Client: The target is a UEV domain-containing protein from Didymodactylos carnosus.

Target sequence: MAKQSQNEIDTMITKVKPKNRDLIRRDIMQALQRPASNLLLKINPYYFNDGSFKDLLCLAGTVAVNYKGNRYNIPIEIWLTDDHPNNPPMCYVKPTPDMYIAASANVESDGHIVIPYLKSWRHPSSDLANLIAQMSDVFGIQPPVYSNPSGANVARTPYPTQGRHI

Starting minibinder sequence: MEVLLRFENRKRYRAELEERDGKLLAYVDYPNGRTVLKILEKGDEPNLYEISRDNGKVWIEPA

Consultant: All the structures and effects on binding here are computed predictions, with nothing measured in an assay.

Client: The first step swaps binder Tyr30 to Phe and Gly56 to Ala. What happens?

Consultant: Predicted affinity rises, and both swaps enter the running best. Phe30 sheds a hydroxyl but still lies against target Tyr47, while Ala56, in a loop, rests on target Asn49, which glycine only grazed. The binder shifts, its Arg34 gaining a salt bridge to target Glu77 and its Tyr13 a hydrogen bond to the backbone of target Gly51, though some other contacts go. A closer fit may help, but neither swap can take sole credit.

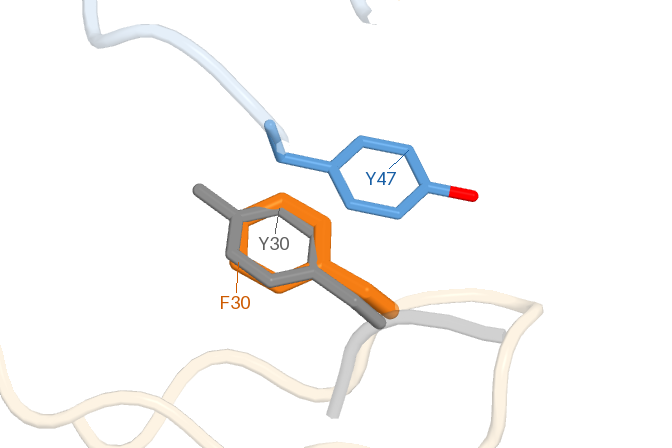
Binder Tyr30 to Phe beside target Tyr47, with the old side chain gray, the new one orange and target residues blue. In every panel, a dashed line is a polar contact in that particular model; only those that persist from model to model count as bonds in the text.

Client: What about binder Lys38 to Arg with Glu41 to Asn?

Consultant: Predicted affinity falls sharply. Both sit on the fourth strand, where Lys38 hydrogen-bonds to target Asn49 and Glu41 has no lasting target contact. The variant cannot be placed reliably, so there are no new contacts to explain the loss.

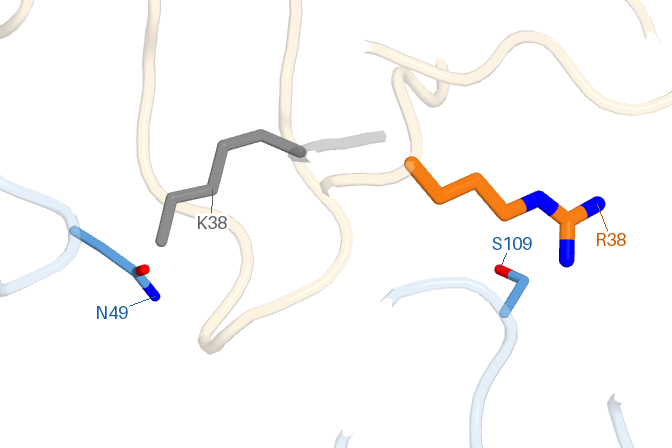
Binder Lys38 to Arg, with target Asn49 and Ser109.

Client: And binder Lys38 to Arg paired with Tyr27 to His?

Consultant: That lowers predicted affinity. Position 27, on the third strand, holds no steady contact either way. Arg38 keeps the bond to target Asn49 and adds one to the backbone of target Tyr47 as the binder moves. These contacts don't explain the fall, and show that extra hydrogen bonds guarantee no gain.

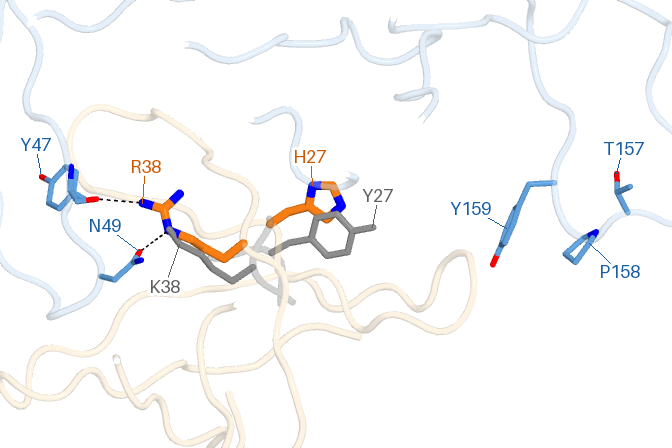
Binder Lys38 to Arg and Tyr27 to His, with target Tyr47, Asn49 and Thr157 through Tyr159.

Client: The next step takes binder Tyr13 to Gln and Thr35 to Ile.

Consultant: A large fall in predicted affinity follows, with no dependable binding arrangement. In the running best, Tyr13 on the second strand lies against target Tyr47 and bonds to the backbone of target Gly51, while Thr35 just brushes target Lys94. Losing the aromatic ring is a plausible cause, though it is not isolated.

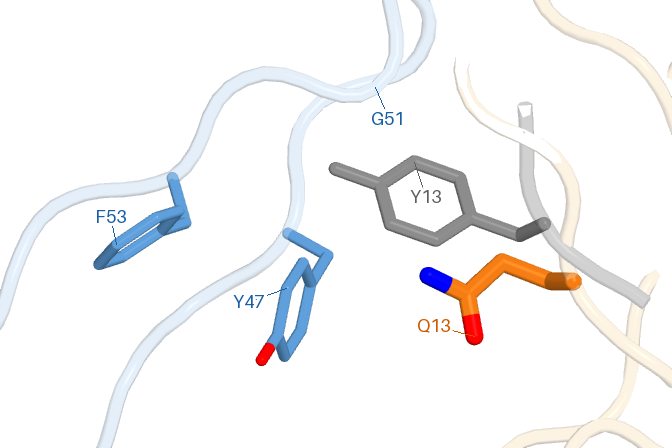
Binder Tyr13 to Gln, with target Tyr47, Gly51 and Phe53.

Client: How do binder Phe30 to Ile and Lys38 to Gln fare?

Consultant: Predicted affinity drops steeply, and the binder's placement becomes uncertain. The swaps alter partners of target Tyr47 and Asn49 at once. Branched isoleucine may fit a tyrosine less well than a flat ring does, and neutral glutamine may not reproduce lysine's hydrogen bond.

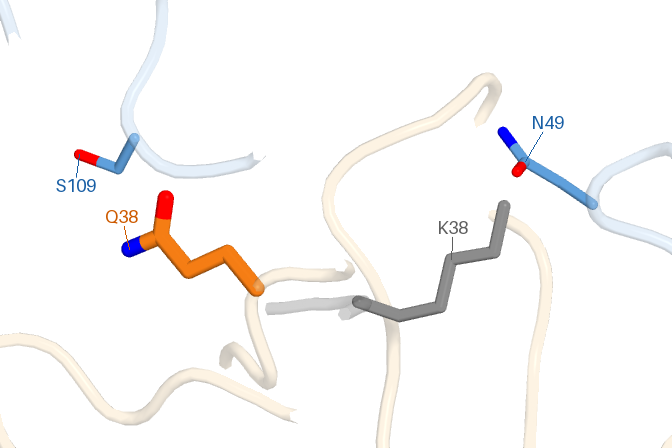
Binder Lys38 to Gln, with target Asn49 and Ser109.

Client: Suppose the binder goes from Arg34 to Pro and Asp54 to Gly.

Consultant: Predicted affinity falls a long way, leaving no credible complex. Arg34, on the fourth strand, pairs with target Glu77 and leans on target Trp79, while Asp54 bonds to target Asn49 from a loop. Neither replacement can make those polar contacts, and proline may also distort the strand.

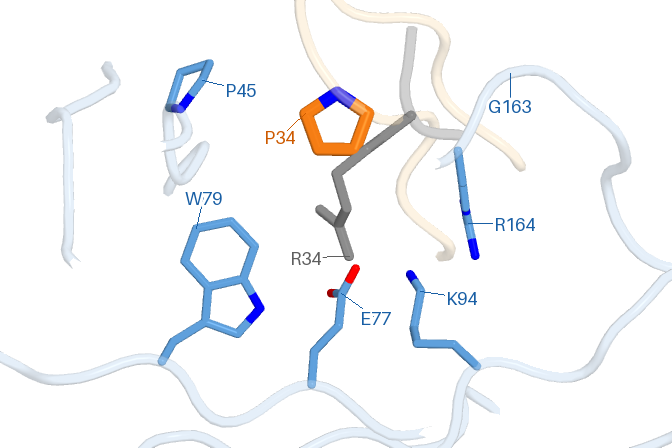
Binder Arg34 to Pro, with target residues including Glu77, Trp79 and Lys94.

Client: What if binder Asp54 to Gly comes with Arg20 to His?

Consultant: Again predicted affinity is far lower, and the docking is unresolved. Arg20, on the second strand, touches the like-charged target Arg156, so any relief of repulsion is evidently not enough. Losing Asp54's bond to target Asn49 is common to this step and the previous one, making it a suspect.

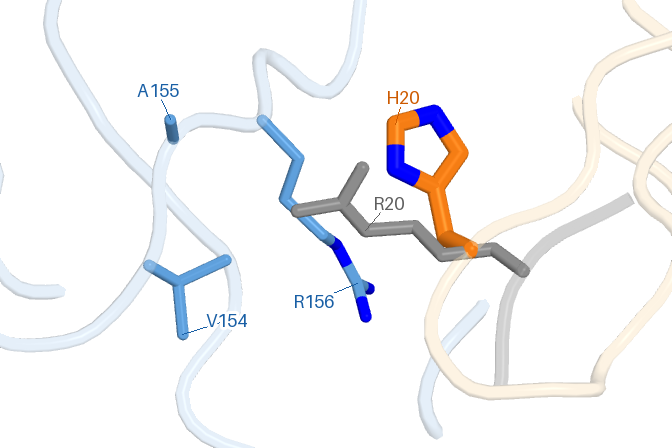
Binder Arg20 to His, laid onto the earlier design's pose, with target Val154, Ala155 and Arg156.

Client: What does binder Asn32 to Pro do?

Consultant: It raises predicted affinity and joins the running best. This loop residue gives up a hydrogen bond to the backbone of target Pro45 and its contact with target Tyr47, but still rests on Pro45. As the binder resettles, its Pro31 backbone bonds to target Tyr47, its Arg20 bonds to target Tyr146, and its Arg34 reaches target Asn44. Proline restricts backbone motion, so it may hold the loop in a shape that suits this surface.

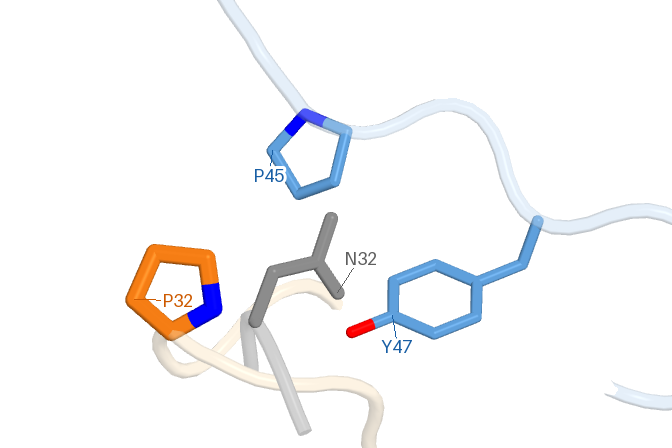
Binder Asn32 to Pro, with target Pro45 and Tyr47.

Client: Now binder Lys38 to Pro and Arg53 to Asp.

Consultant: Predicted affinity falls heavily, and no trustworthy placement emerges. Arg53, in a loop, forms a salt bridge with target Glu108, which aspartate would probably repel. Proline at 38 removes the side chain that bonds to target Asn49 and may disrupt the strand. Either could be enough.

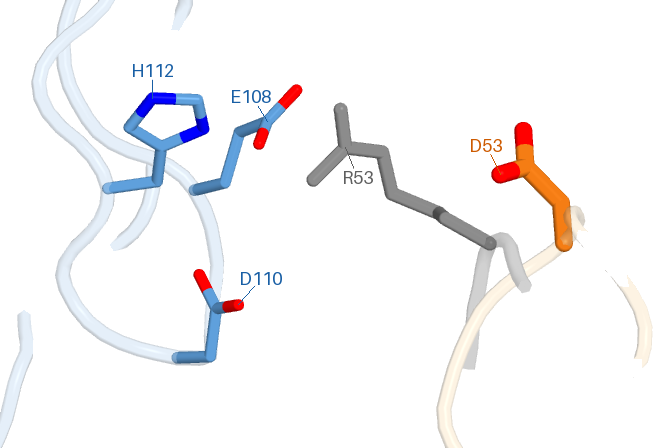
Binder Arg53 to Asp, laid onto the earlier design's pose, with target Glu108, Asp110 and His112.

Client: And binder Arg20 to Met with Asp21 to Gln?

Consultant: The fall in predicted affinity is large, with the complex left uncertain. Arg20 now lies against target Tyr100 and Tyr146 and hydrogen-bonds to the latter, whereas Asp21 sits in a loop without a regular partner. Methionine lacks arginine's flat, charged tip, which suits aromatic rings, but changing the loop could matter too.

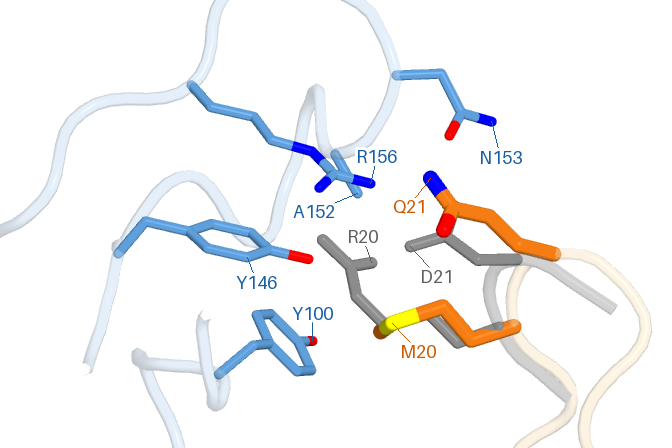
Binder Arg20 to Met and Asp21 to Gln, laid onto the earlier design's pose, with target residues including Tyr100, Tyr146 and Arg156.

Client: This step makes binder Asn9 to His and Arg34 to Asn.

Consultant: Predicted affinity plunges, and the binder finds no convincing position. Asn9 fits against target Asp50 and Gly51 from a loop, hydrogen-bonding to both backbones, and histidine may be too bulky there. Asparagine at 34 cannot form the salt bridge to target Glu77 and offers less surface to target Trp79.

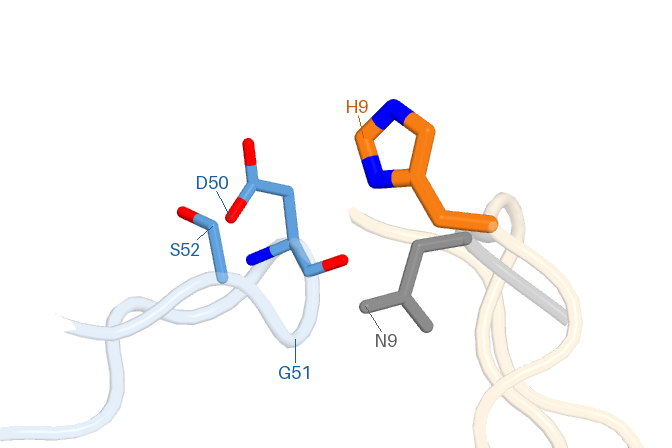
Binder Asn9 to His, with target Asp50, Gly51 and Ser52.

Client: How about binder Val28 to Ile and Lys38 to Arg?

Consultant: Predicted affinity ends up much lower. Arg38 still bonds to target Asn49, and position 28 on the third strand has no stable target contact before or after. Elsewhere, hydrogen bonds to target Gly51 and Tyr146 and the contact with target Asn44 disappear. The added bulk may act indirectly. Every pair containing Arg38 has lost ground, though that swap is not tested alone.

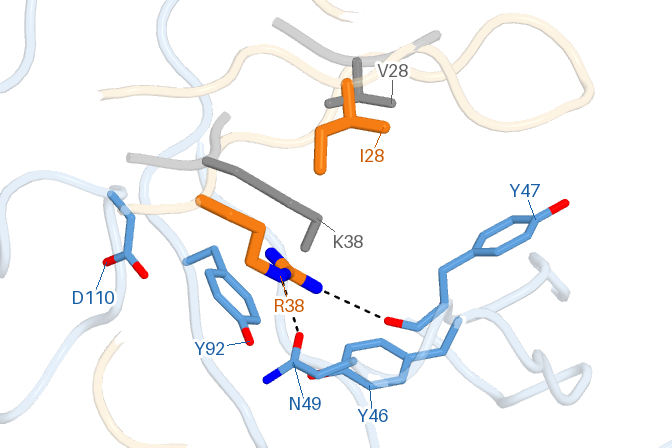
Binder Lys38 to Arg and Val28 to Ile, with target residues including Tyr47, Asn49 and Asp110.

Client: What comes of binder Tyr13 to Leu with Lys38 to Tyr?

Consultant: A steep fall in predicted affinity, without a reliable structure. Leucine takes away the ring beside target Tyr47 and the hydroxyl available to target Gly51. A rigid tyrosine may also struggle to reach target Asn49 as flexible lysine does.

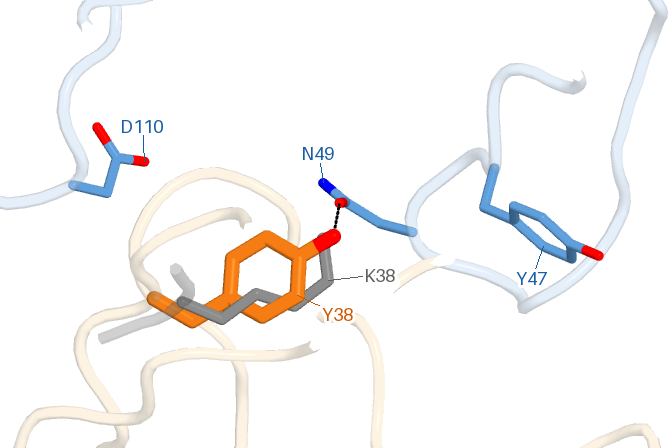
Binder Lys38 to Tyr, with target Tyr47, Asn49 and Asp110.

Client: Next are binder Arg10 to Gln and Leu37 to Ile.

Consultant: Predicted affinity goes up, and the running best takes both. Position 10, on the second strand, has no persistent target contact in either form. Ile37, on the fourth, sits against target Asp110 as leucine did. Binder Glu8 regains contact with target Asp50, while the Tyr13 bond to target Gly51 and the contact with target Asn44 go. Isoleucine's preference for strands might help, but the contacts give no clear reason.

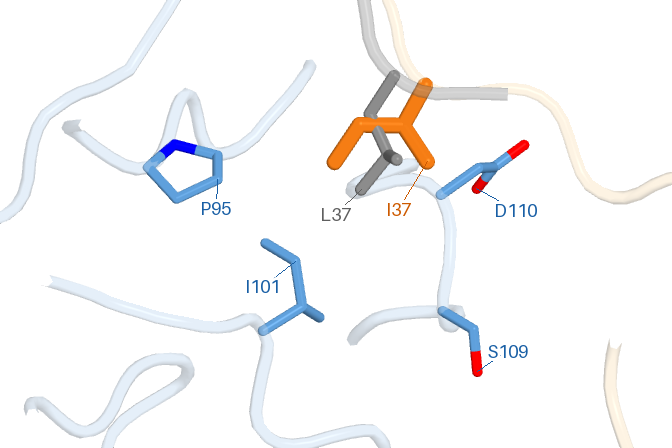
Binder Leu37 to Ile, with target Pro95, Ile101, Ser109 and Asp110.

Client: Then binder Ile37 to Val, alone?

Consultant: Predicted affinity falls, so isoleucine stays. Valine still meets target Asp110 and also touches target Ile166, while binder Arg20 loses its bond to target Tyr146. Valine favors strands too, so that preference cannot be the whole story. Isoleucine's extra carbon may fill the space better.

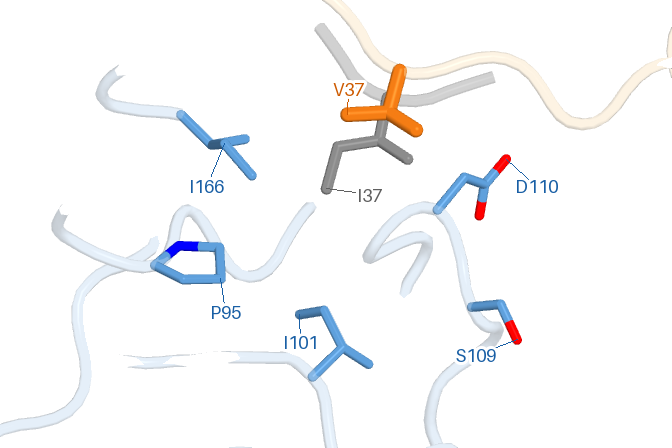
Binder Ile37 to Val, with target Pro95, Ile101, Ser109, Asp110 and Ile166.

Client: What about binder Tyr13 to Ala and Pro32 to Ser?

Consultant: They bring predicted affinity down sharply, and no clear binding mode remains. Tyr13 rests on target Tyr47 and Pro32 on target Pro45. The smaller replacements probably cover less of that patch, and serine may loosen the loop.

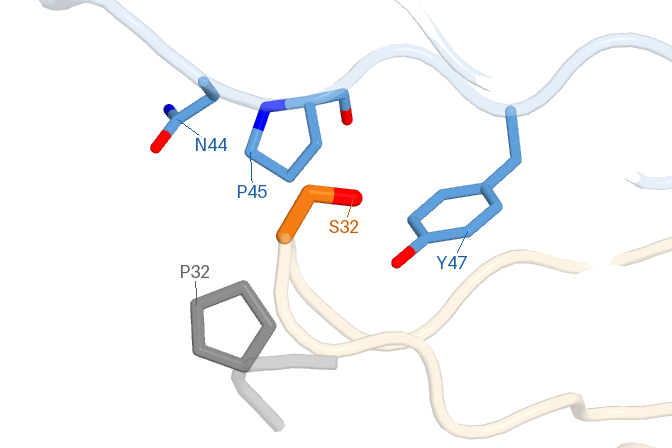
Binder Pro32 to Ser, laid onto the earlier design's pose, with target Asn44, Pro45 and Tyr47.

Client: And binder Arg20 to Gln with Phe30 to Ala?

Consultant: Predicted affinity falls far below the running best. Gln20 only skims target Tyr146, where arginine bonded to it and lay on target Tyr100. Ala30 still meets target Tyr47, but with a methyl in place of a ring. Binder Tyr13 recovers its bond to target Gly51, while Glu8 leaves target Asp50. Poorer coverage of the target's tyrosines is a likely cause.

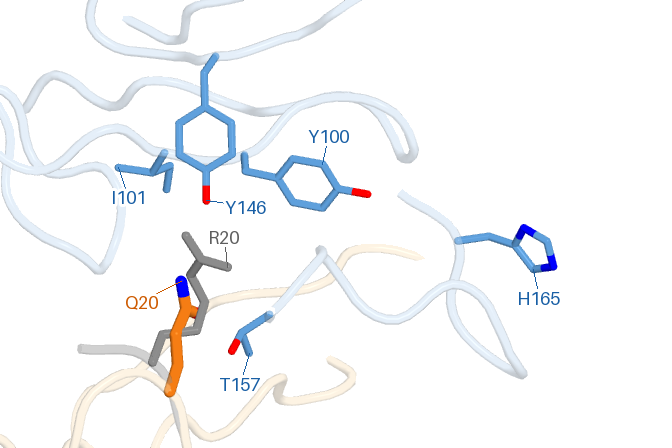
Binder Arg20 to Gln, with target residues including Tyr100, Ile101 and Tyr146.

Client: How does binder Glu18 to Asp turn out?

Consultant: Predicted affinity holds about level, and the running best keeps Glu18. This second-strand residue scarcely reaches target Tyr100, and the shorter aspartate has no steady contact. Binder Arg20 again loses its bond to target Tyr146, suggesting that this bond alone does not explain the earlier falls.

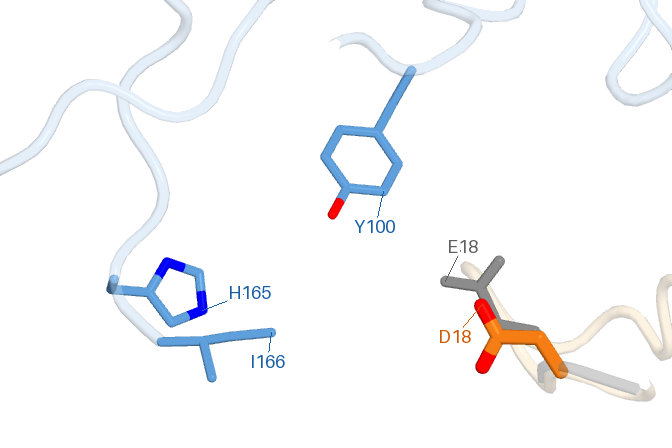
Binder Glu18 to Asp, with target Tyr100, His165 and Ile166.

Client: What happens with binder Glu8 to Gln and Lys23 to Ala?

Consultant: There is a large drop in predicted affinity. Gln8 hardly meets target Asp50, and Ala23 loses lysine's faint touch on target Ser109. The binder shifts, gaining hydrogen bonds to the backbones of target Asp50 and Gly51, but its Arg34 leaves target Glu77 and Trp79. That indirect loss may outweigh the gains.

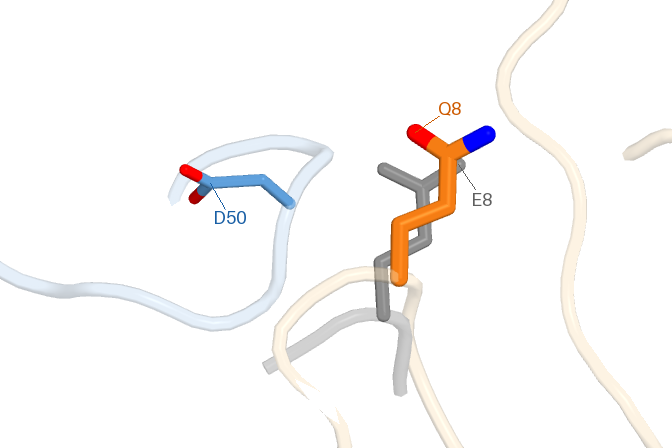
Binder Glu8 to Gln, with target Asp50.

Client: Which design is best overall?

Consultant: The one carrying Arg10 to Gln, Tyr30 to Phe, Asn32 to Pro, Leu37 to Ile and Gly56 to Ala. Its predicted affinity is far above the start's, and its interface is modelled with confidence.

Final sequence: MEVLLRFENQKRYRAELEERDGKLLAYVDFPPGRTVIKILEKGDEPNLYEISRDNAKVWIEPA

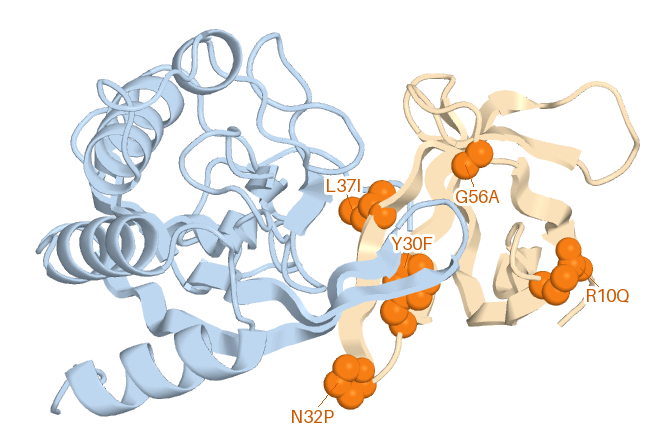
The whole final complex, with the target pale blue, the binder pale orange and side chains that differ from the start as orange spheres.

Client: So what does this target want from a binder?

Consultant: The predictions favor rings around target Pro45 and Tyr47, supplied by binder Tyr13, Phe30 and a Pro31–Pro32 loop. At target Asn49 they favor hydrogen bonds from binder Lys38 and Asp54, with Ile51 and Ala56 alongside. Binder Phe7, Glu8 and Asn9 cover the turn at target Asp50 and Gly51.

Arginines suit the acidic and aromatic patches. Binder Arg34 meets target Glu77 and Trp79, binder Arg53 meets target Glu108, Asp110 and His112, and binder Arg20 meets target Tyr100 and Tyr146. Binder Ile37 and Ile39 add nonpolar bulk against target Asp110.

Single swaps support proline over asparagine at binder position 32 and isoleucine over valine at 37; the other preferences are inferred from paired swaps or contacts alone. The predictions argue against stripping the binder's rings at 13 and 30, replacing Lys38, Asp54 or those arginines, putting proline in the fourth strand, or facing target Glu108 with an acidic side chain.